# Mutating a nanobody against a STAS-like domain-containing protein

The target is a STAS-like domain-containing protein from Bacillales.

Target sequence: MDGRLLIVKDEVDSISFNRDGDVIFDLIFSAFKRNEKVIVSFEDIYAVNTSFVNSAFIELLEFFSFEEIMKNLKFINSTKQINSTIIKRFKTEVAEKEKLQTT

Starting nanobody, numbered sequentially: QVQLVESGGGLVQAGGSLRLSCAASGSDISINALGWYRQAPGKQRELVAAITILGGTNYADSVKGRFTISRDNAKNTVYLQMNSLKPGDTAVYYCNLLRKTRGQRDDYWGQGTQVTVSS

The two are predicted to dock like this:
Amino acid sequence: MDGRLLIVKDEVDSISFNRDGDVIFDLIFSAFKRNEKVIVSFEDIYAVNTSFVNSAFIELLEFFSFEEIMKNLKFINSTKQINSTIIKRFKTEVAEKEKLQTT
Amino acid sequence: QVQLVESGGGLVQAGGSLRLSCAASGSDISINALGWYRQAPGKQRELVAAITILGGTNYADSVKGRFTISRDNAKNTVYLQMNSLKPGDTAVYYCNLLRKTRGQRDDYWGQGTQVTVSS
């Protein structure tokens, strides 16, 4: 698996707030600016809320396309709940951005 | 601190071309997301074209195939090449820069440049 490893539990004390997501976002953003891929590990984390997911990952769509994010961002040691939350939020946000492009 | 200055607008006949420029200062465009928006009288501002930090582009359906966004990082300038112009493209065109700093996301806007397409 190609890319910089980012272990969420090592970077933040909790994942309950959007500011926790901002820490993760800043690390991903910095790597993407250098055209580096990121592998995010959810080791020892079993669920996330939408506030964290929005701040950490969904806001990348303001700076990168969904295609660029999918190419450069991977998740490991995840759970069904985490994957489902992330995927749902991305799908919703991409659909909203496509509506704005057609009007 | 961040300033965006648009230029290149004007009056053009339908079918013609214009190239808009947006010179940025106070921030490096190579590390920011950039876009062109337009606003016709009585309408909401709408996205025309965007270019990501990694060079990915997207366009409003109404301009696909006719407009091209690009950038020159060395000149700190973003461009909008507008071909096959239609009267419906008449609007004030605005440059947008989205900057991320630690814990903060800021939108910056230029003053706008008028594009008028006559039939």

Every structure and outcome here is computed, and none is measured in an experiment.

## Ile53Pro and Asp106Glu

Problem: How is the Ile53Pro/Asp106Glu mutant predicted to bind, compared with our incumbent, the starting design?

Solution: More weakly. In CDR2, Ile53 rests against target Phe29, Phe63 and Phe64 and shares a backbone hydrogen bond with Phe63. Proline restricts the backbone and lacks an amide hydrogen, which may upset that pairing. Asp106 in CDR3 has no stable partner. The mutant cannot be placed reliably on the target.

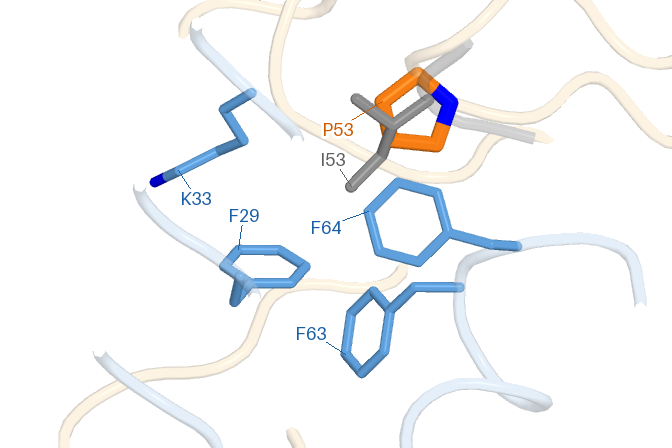
Ile53Pro, with the old side chain gray, the new one orange, and target Phe29, Lys33, Phe63 and Phe64 blue. Throughout, dashed lines are the polar contacts of just the one model drawn; only those that persist from model to model count as bonds in the text.

## Ala33His, Gly56Arg and Leu98Arg

Problem: With Ala33His, Gly56Arg and Leu98Arg, is predicted binding stronger or weaker?

Solution: Far weaker. Ala33 in CDR1 and Leu98 in CDR3 both touch target Phe63, while the Gly56 backbone in CDR2 hydrogen-bonds to target Glu68. Larger side chains may crowd these sites, though the mutant's geometry is uncertain.

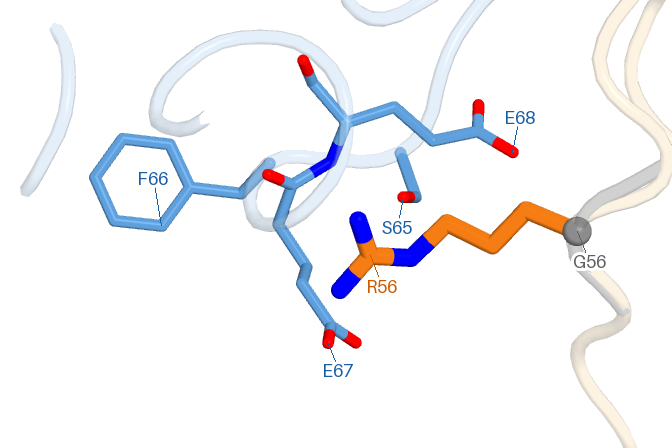
Gly56Arg overlaid on the incumbent's pose, near target Ser65 and Glu68.

## Leu54Ser, Gly55Ser and Lys100Leu

Problem: Would Leu54Ser, Gly55Ser and Lys100Leu be worth keeping?

Solution: No, predicted binding falls steeply. Binder Leu54 lies against target Phe64 and Glu68, and Gly55 grazes Glu68. In CDR3, Lys100 spans target Phe25, Phe29 and Phe63 and forms a salt bridge with Asp26. No dependable complex emerges, perhaps because Ser54 covers less surface and Leu100 offers the acid no partner.

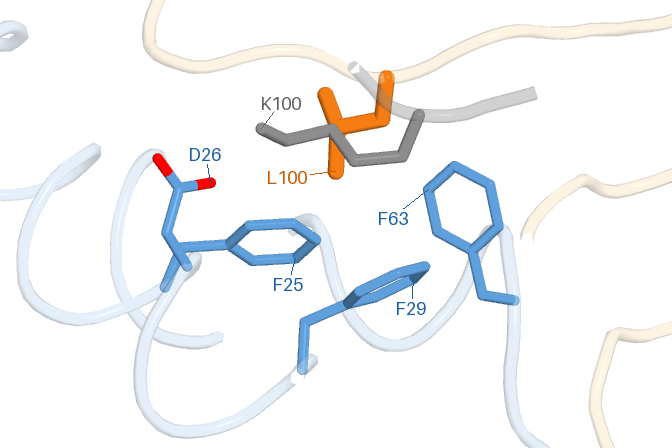
Lys100Leu beside target Phe25, Asp26, Phe29 and Phe63.

## Leu54Tyr and Gly55Asn

Problem: Is the Leu54Tyr/Gly55Asn mutant predicted to bind worse than the incumbent?

Solution: Yes, much worse. Tyrosine may be too bulky for leucine's place against target Phe64, and losing glycine may strain CDR2. Without a trustworthy pose, we cannot tell.

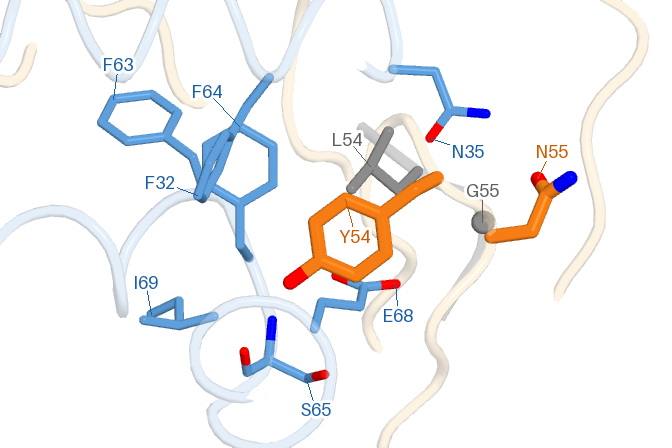
Leu54Tyr and Gly55Asn overlaid on the incumbent's pose, near target Phe32, Phe64 and Glu68.

## Ile53Pro and Gln104Arg

Problem: Say we introduce Ile53Pro and Gln104Arg. Gain, loss or no real change?

Solution: A large predicted loss. Binder Gln104 has no consistent contact, and the mutant's placement is unresolved. Two losing mutants now share Pro53, which suggests trouble beside target Phe63 without isolating it.

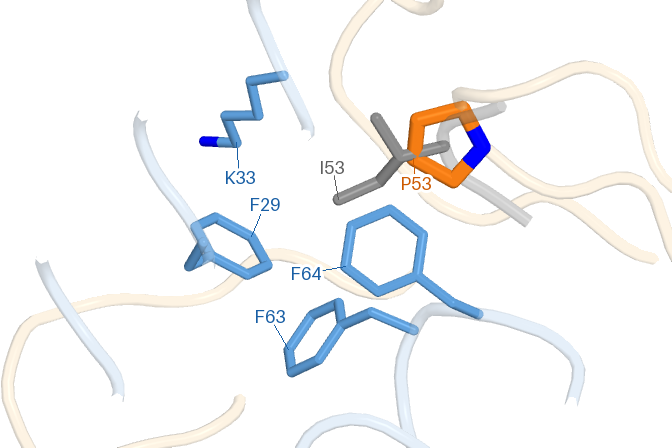
Ile53Pro among target Phe29, Phe63 and Phe64.

## Ile31Gln, Asn58Lys and Leu98Lys

Problem: Should we expect Ile31Gln, Asn58Lys and Leu98Lys to improve the binder?

Solution: Yes, a large improvement is predicted. In CDR1, Gln31 keeps isoleucine's contact with target Lys33 and adds a hydrogen bond. Binder Lys98 still lies against target Glu62 and Phe63, but now forms a salt bridge with Glu62. In CDR2, Lys58 trades a hydrogen bond to target Gln101 for packing.

Adding polar partners while preserving packing plausibly explains the gain. All three mutations enter the new incumbent.

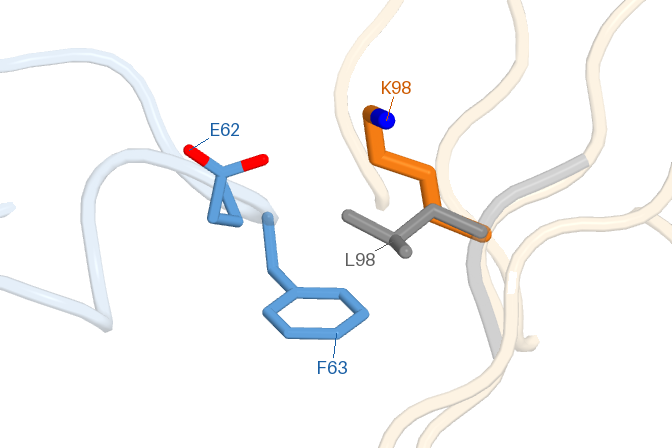
Leu98Lys beside target Glu62 and Phe63.

## Ile53Thr, Lys58Ser and Tyr59Ile

Problem: How does predicted binding with Ile53Thr, Lys58Ser and Tyr59Ile compare with the new incumbent's?

Solution: It is far weaker. Threonine offers the target's phenylalanines less nonpolar surface than Ile53. Binder Lys58 touches target Gln101 and Tyr59 brushes it, so that contact may suffer too, although the model settles on no clear arrangement.

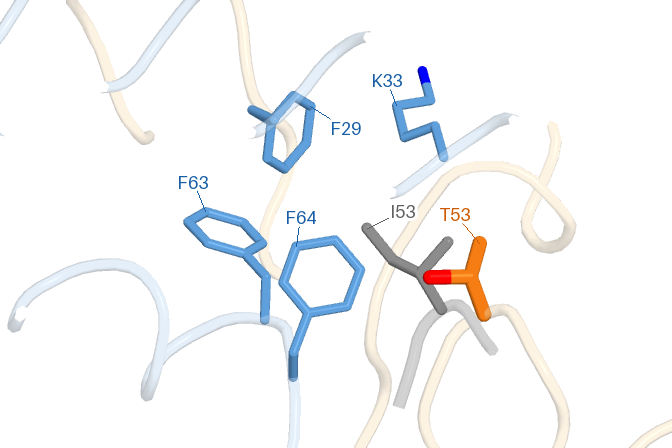
Ile53Thr overlaid on the incumbent's pose, near target Phe29, Phe63 and Phe64.

## Thr52Asn, Ile53Thr and Lys58Ser

Problem: Stronger or weaker with Thr52Asn, Ile53Thr and Lys58Ser?

Solution: Much weaker, by prediction. Binder Thr52 nestles against target Phe63, Phe64 and Ser65 and hydrogen-bonds to Glu68. The new contacts are uncertain, but a more polar CDR2 probably suits this aromatic patch poorly, and Ser58 may fall short of target Gln101.

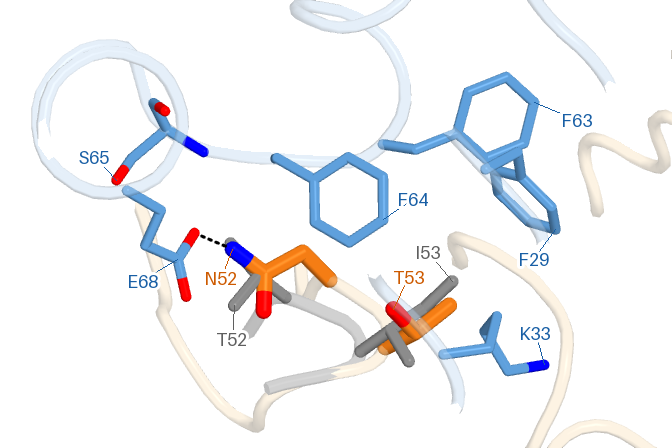
Thr52Asn and Ile53Thr near target Phe63, Phe64 and Glu68.

## Leu54Phe, Gly103Glu and Arg105Asn

Problem: Do Leu54Phe, Gly103Glu and Arg105Asn earn a place?

Solution: No, modelled binding drops sharply. In CDR3, Arg105 forms salt bridges with target Asp22 and Glu59, which neutral asparagine cannot replace. Glu103 could repel target Asp26, which glycine only skims, and Phe54 could crowd target Phe64. No reliable structure separates these explanations.

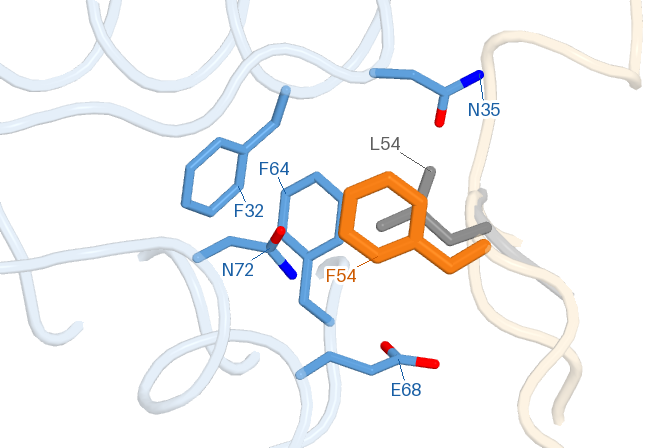
Leu54Phe near target Phe32, Phe64 and Glu68.

## Ala33Leu, Leu54Ser and Lys98Phe

Problem: Is the Ala33Leu/Leu54Ser/Lys98Phe mutant expected to bind worse?

Solution: Yes, by a wide margin. Phenylalanine cannot reproduce lysine's salt bridge with target Glu62. Leu33 may overfill alanine's space at target Phe63, while Ser54 may leave target Phe64 less covered. The binding mode remains unclear.

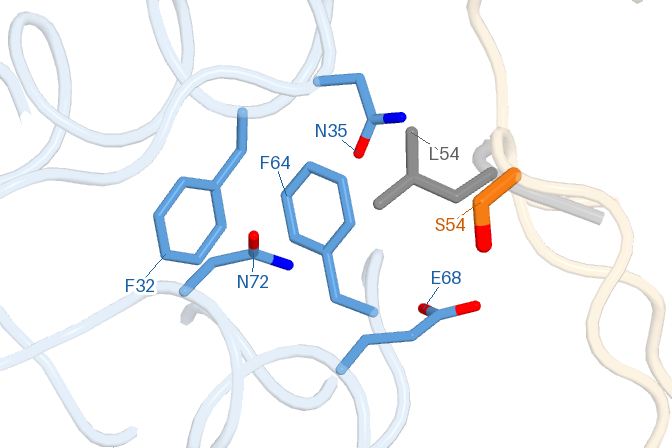
Leu54Ser overlaid on the incumbent's pose, near target Phe64 and Glu68.

## Ile53Phe, Gly56Ser and Arg105Ser

Problem: Suppose we make Ile53Phe, Gly56Ser and Arg105Ser. Gain, loss or neither?

Solution: A heavy predicted loss. Ser105 lacks arginine's charge and reach toward target Asp22 and Glu59, and Phe53 may fit isoleucine's site badly. With no convincing pose, the effect of Ser56 near target Glu68 is unreadable.

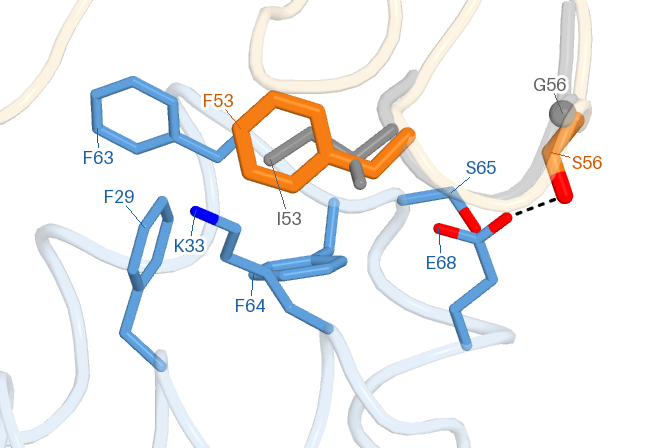
Ile53Phe and Gly56Ser near target Phe29, Phe63, Phe64 and Glu68.

## Lys98Ile and Lys100Ile

Problem: Should Lys98Ile and Lys100Ile improve binding?

Solution: No, expect a steep decline. Both lysines lay their carbon chains on target Phe63 while their charged tips meet target Glu62 and Asp26, respectively. Isoleucine supplies only the nonpolar half, which may be why no credible complex appears.

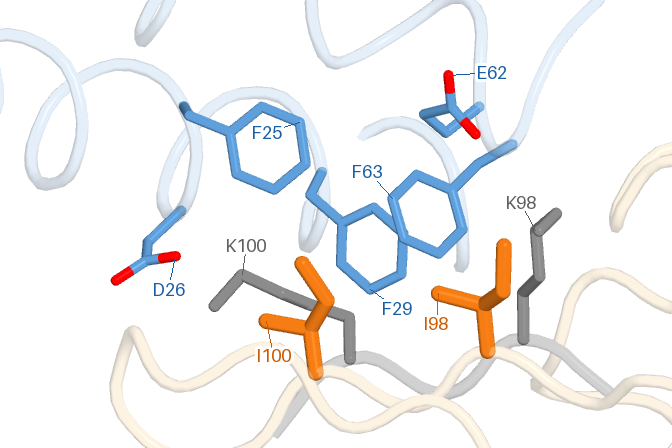
Lys98Ile and Lys100Ile near target Asp26, Glu62 and Phe63.

## Gly56Ser and Lys100Asn

Problem: How is the Gly56Ser/Lys100Asn mutant predicted to bind, relative to the incumbent?

Solution: More tightly. Binder Asn100 retains lysine's aromatic contacts and replaces the salt bridge to target Asp26 with a hydrogen bond. Further hydrogen bonds join the binder's Gly103 backbone to Asp26, and Arg105 to the backbone of target Ser55. Perhaps the shorter side chain lets CDR3 settle better.

Binder Ser56 loses glycine's hydrogen bond and merely grazes target Ser65 and Glu68. Both mutations are carried forward.

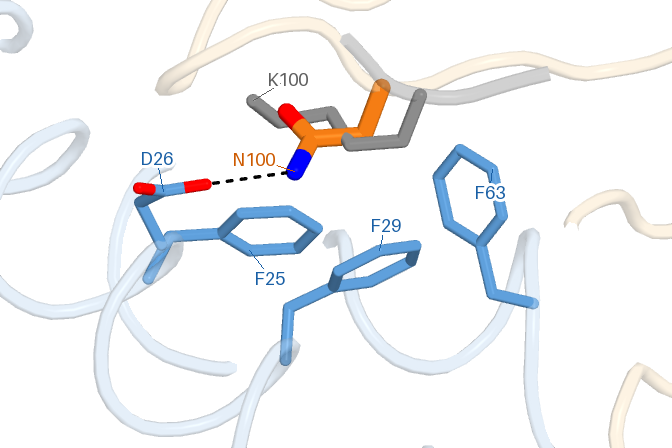
Lys100Asn beside target Phe25, Asp26, Phe29 and Phe63.

## Leu54Ile, Lys98Arg and Asn100Asp

Problem: Which word fits predicted binding after Leu54Ile, Lys98Arg and Asn100Asp: stronger or weaker?

Solution: Weaker, and greatly so. Binder Asp100 puts a negative charge beside target Asp26, losing asparagine's hydrogen bond and its contact with Phe25. That repulsion is the likeliest cause, since Ile54 still touches target Phe64 and Glu68, and Arg98 makes a salt bridge with target Glu62 that the incumbent's Lys98 now lacks.

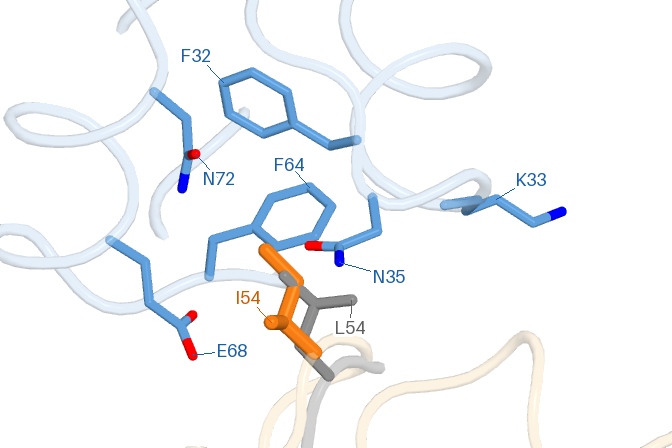
Leu54Ile near target Asn35, Phe64 and Glu68.

## Gln31Leu, Ile53Leu and Arg99Ser

Problem: Are Gln31Leu, Ile53Leu and Arg99Ser worth adopting?

Solution: No, computed binding is far poorer. Leu31 gives up the hydrogen bond to target Lys33. Leu53 keeps the backbone bond to target Phe63 but stops packing against it, suggesting that shape matters alongside hydrophobicity. Binder position 99 hardly meets Phe63 before or after.

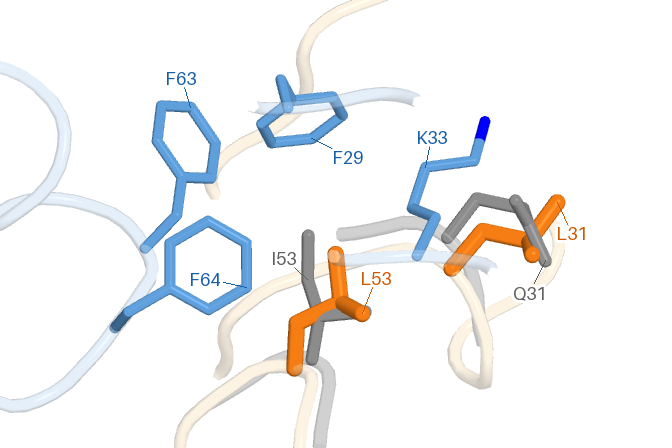
Ile53Leu and Gln31Leu near target Phe29, Lys33 and Phe63.

## Gln31Asp, Thr52Leu and Gln104Arg

Problem: Is the Gln31Asp/Thr52Leu/Gln104Arg mutant predicted to bind worse than the incumbent?

Solution: No, better. Asp31 turns the hydrogen bond with target Lys33 into a salt bridge. Leu52 presents a nonpolar side chain to target Phe63 and Phe64, losing threonine's hydrogen bond to Glu68, but binder Ser56 now supplies one. Binder Thr57 gains a backbone bond with target Thr103, while position 104 still has no lasting contact.

Charge pairing and nonpolar packing may both contribute. This mutant becomes the incumbent.

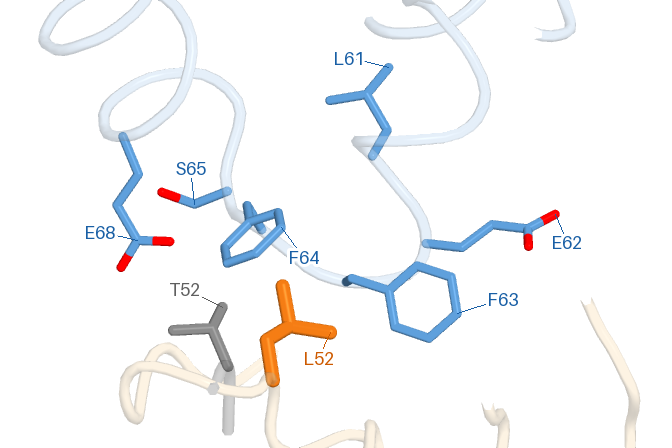
Thr52Leu near target Phe63, Phe64 and Glu68.

## Ile53Thr, Leu54Phe and Tyr59Trp

Problem: Take Ile53Thr, Leu54Phe and Tyr59Trp. Gain, loss or no real change?

Solution: A predicted loss. Thr53 adds a hydrogen bond to the target's Phe63 backbone but surrenders packing on Phe29 and Phe63. Backbone bonds from binder positions 57 and 59 to target Thr103 and Gln101 also vanish. Phe54 newly reaches target Phe32, apparently too little to compensate.

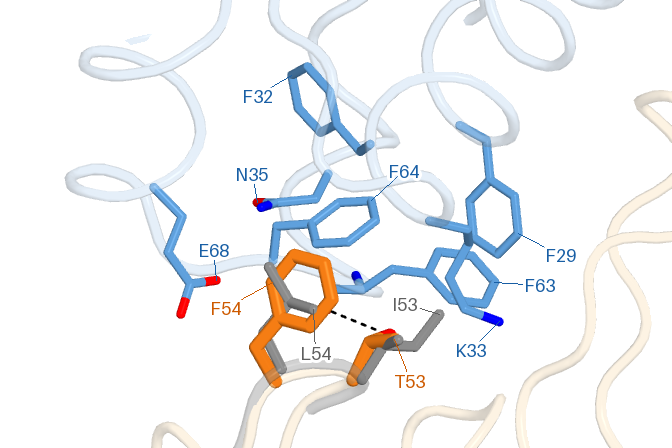
Ile53Thr and Leu54Phe near target Phe29, Phe32, Phe63 and Phe64.

## Ile53Tyr, Arg99Met and Arg105Ser

Problem: Should we expect improvement from Ile53Tyr, Arg99Met and Arg105Ser?

Solution: No, expect a large decline. Tyr53 preserves isoleucine's contacts and Met99 stays peripheral, so suspicion falls on Ser105. It retains target Phe63 but loses Phe25, Ser55 and the salt bridges to Asp22 and Glu59. Binder Lys98 regains its salt bridge, but Asp31 loses its own, and Thr57 and Tyr59 lose their backbone bonds.

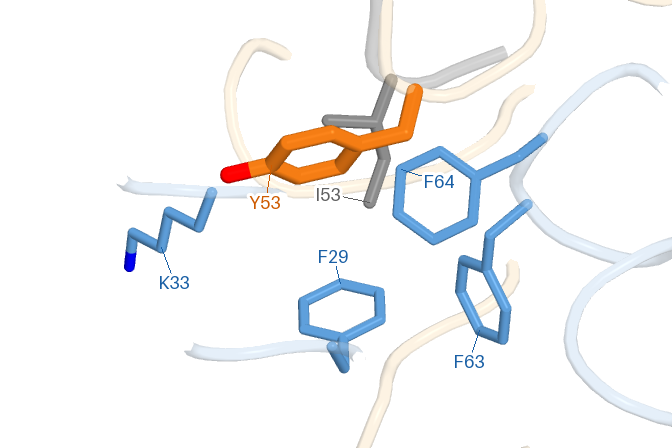
Ile53Tyr among target Phe29, Lys33, Phe63 and Phe64.

## What this target wants from a binder

The best design carries Ile31Asp, Thr52Leu, Gly56Ser, Asn58Lys, Leu98Lys, Lys100Asn and Gln104Arg, and is predicted to bind far better than the start.

Final sequence: QVQLVESGGGLVQAGGSLRLSCAASGSDISDNALGWYRQAPGKQRELVAAILILGSTKYADSVKGRFTISRDNAKNTVYLQMNSLKPGDTAVYYCNLKRNTRGRRDDYWGQGTQVTVSS

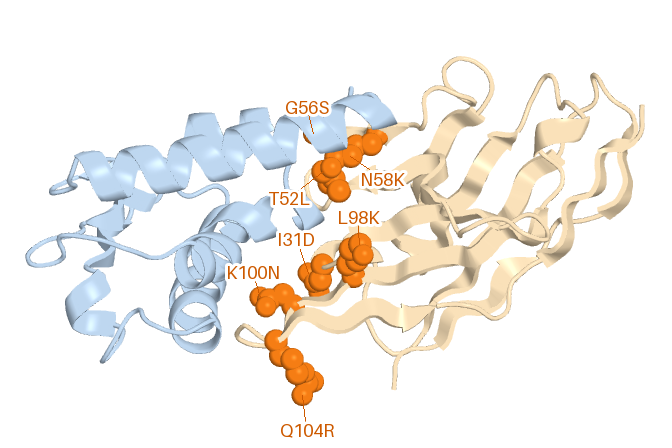
The final complex, with the target pale blue, the binder pale orange and side chains changed from the start as orange spheres.

The predictions favor aliphatic cover for target Phe29, Phe63 and Phe64, supplied by binder Ala33, Leu52, Ile53 and Leu54, with Lys98 also lying on Phe63. Backbone hydrogen bonds tie binder Ile53, Thr57 and Tyr59 to target Phe63, Thr103 and Gln101.

Around that core they favor matched polar groups: Asp31 for target Lys33, Ser56 for target Glu68, a hydrogen-bond donor such as Asn100 for target Asp26, and the long, positive Arg105 for target Asp22 and Glu59.

They disfavor replacing binder Ile53, Leu54 or Arg105, enlarging Ala33, and placing an acidic or purely nonpolar side chain at 100. Because every mutant combines mutations, each single-position preference remains an inference.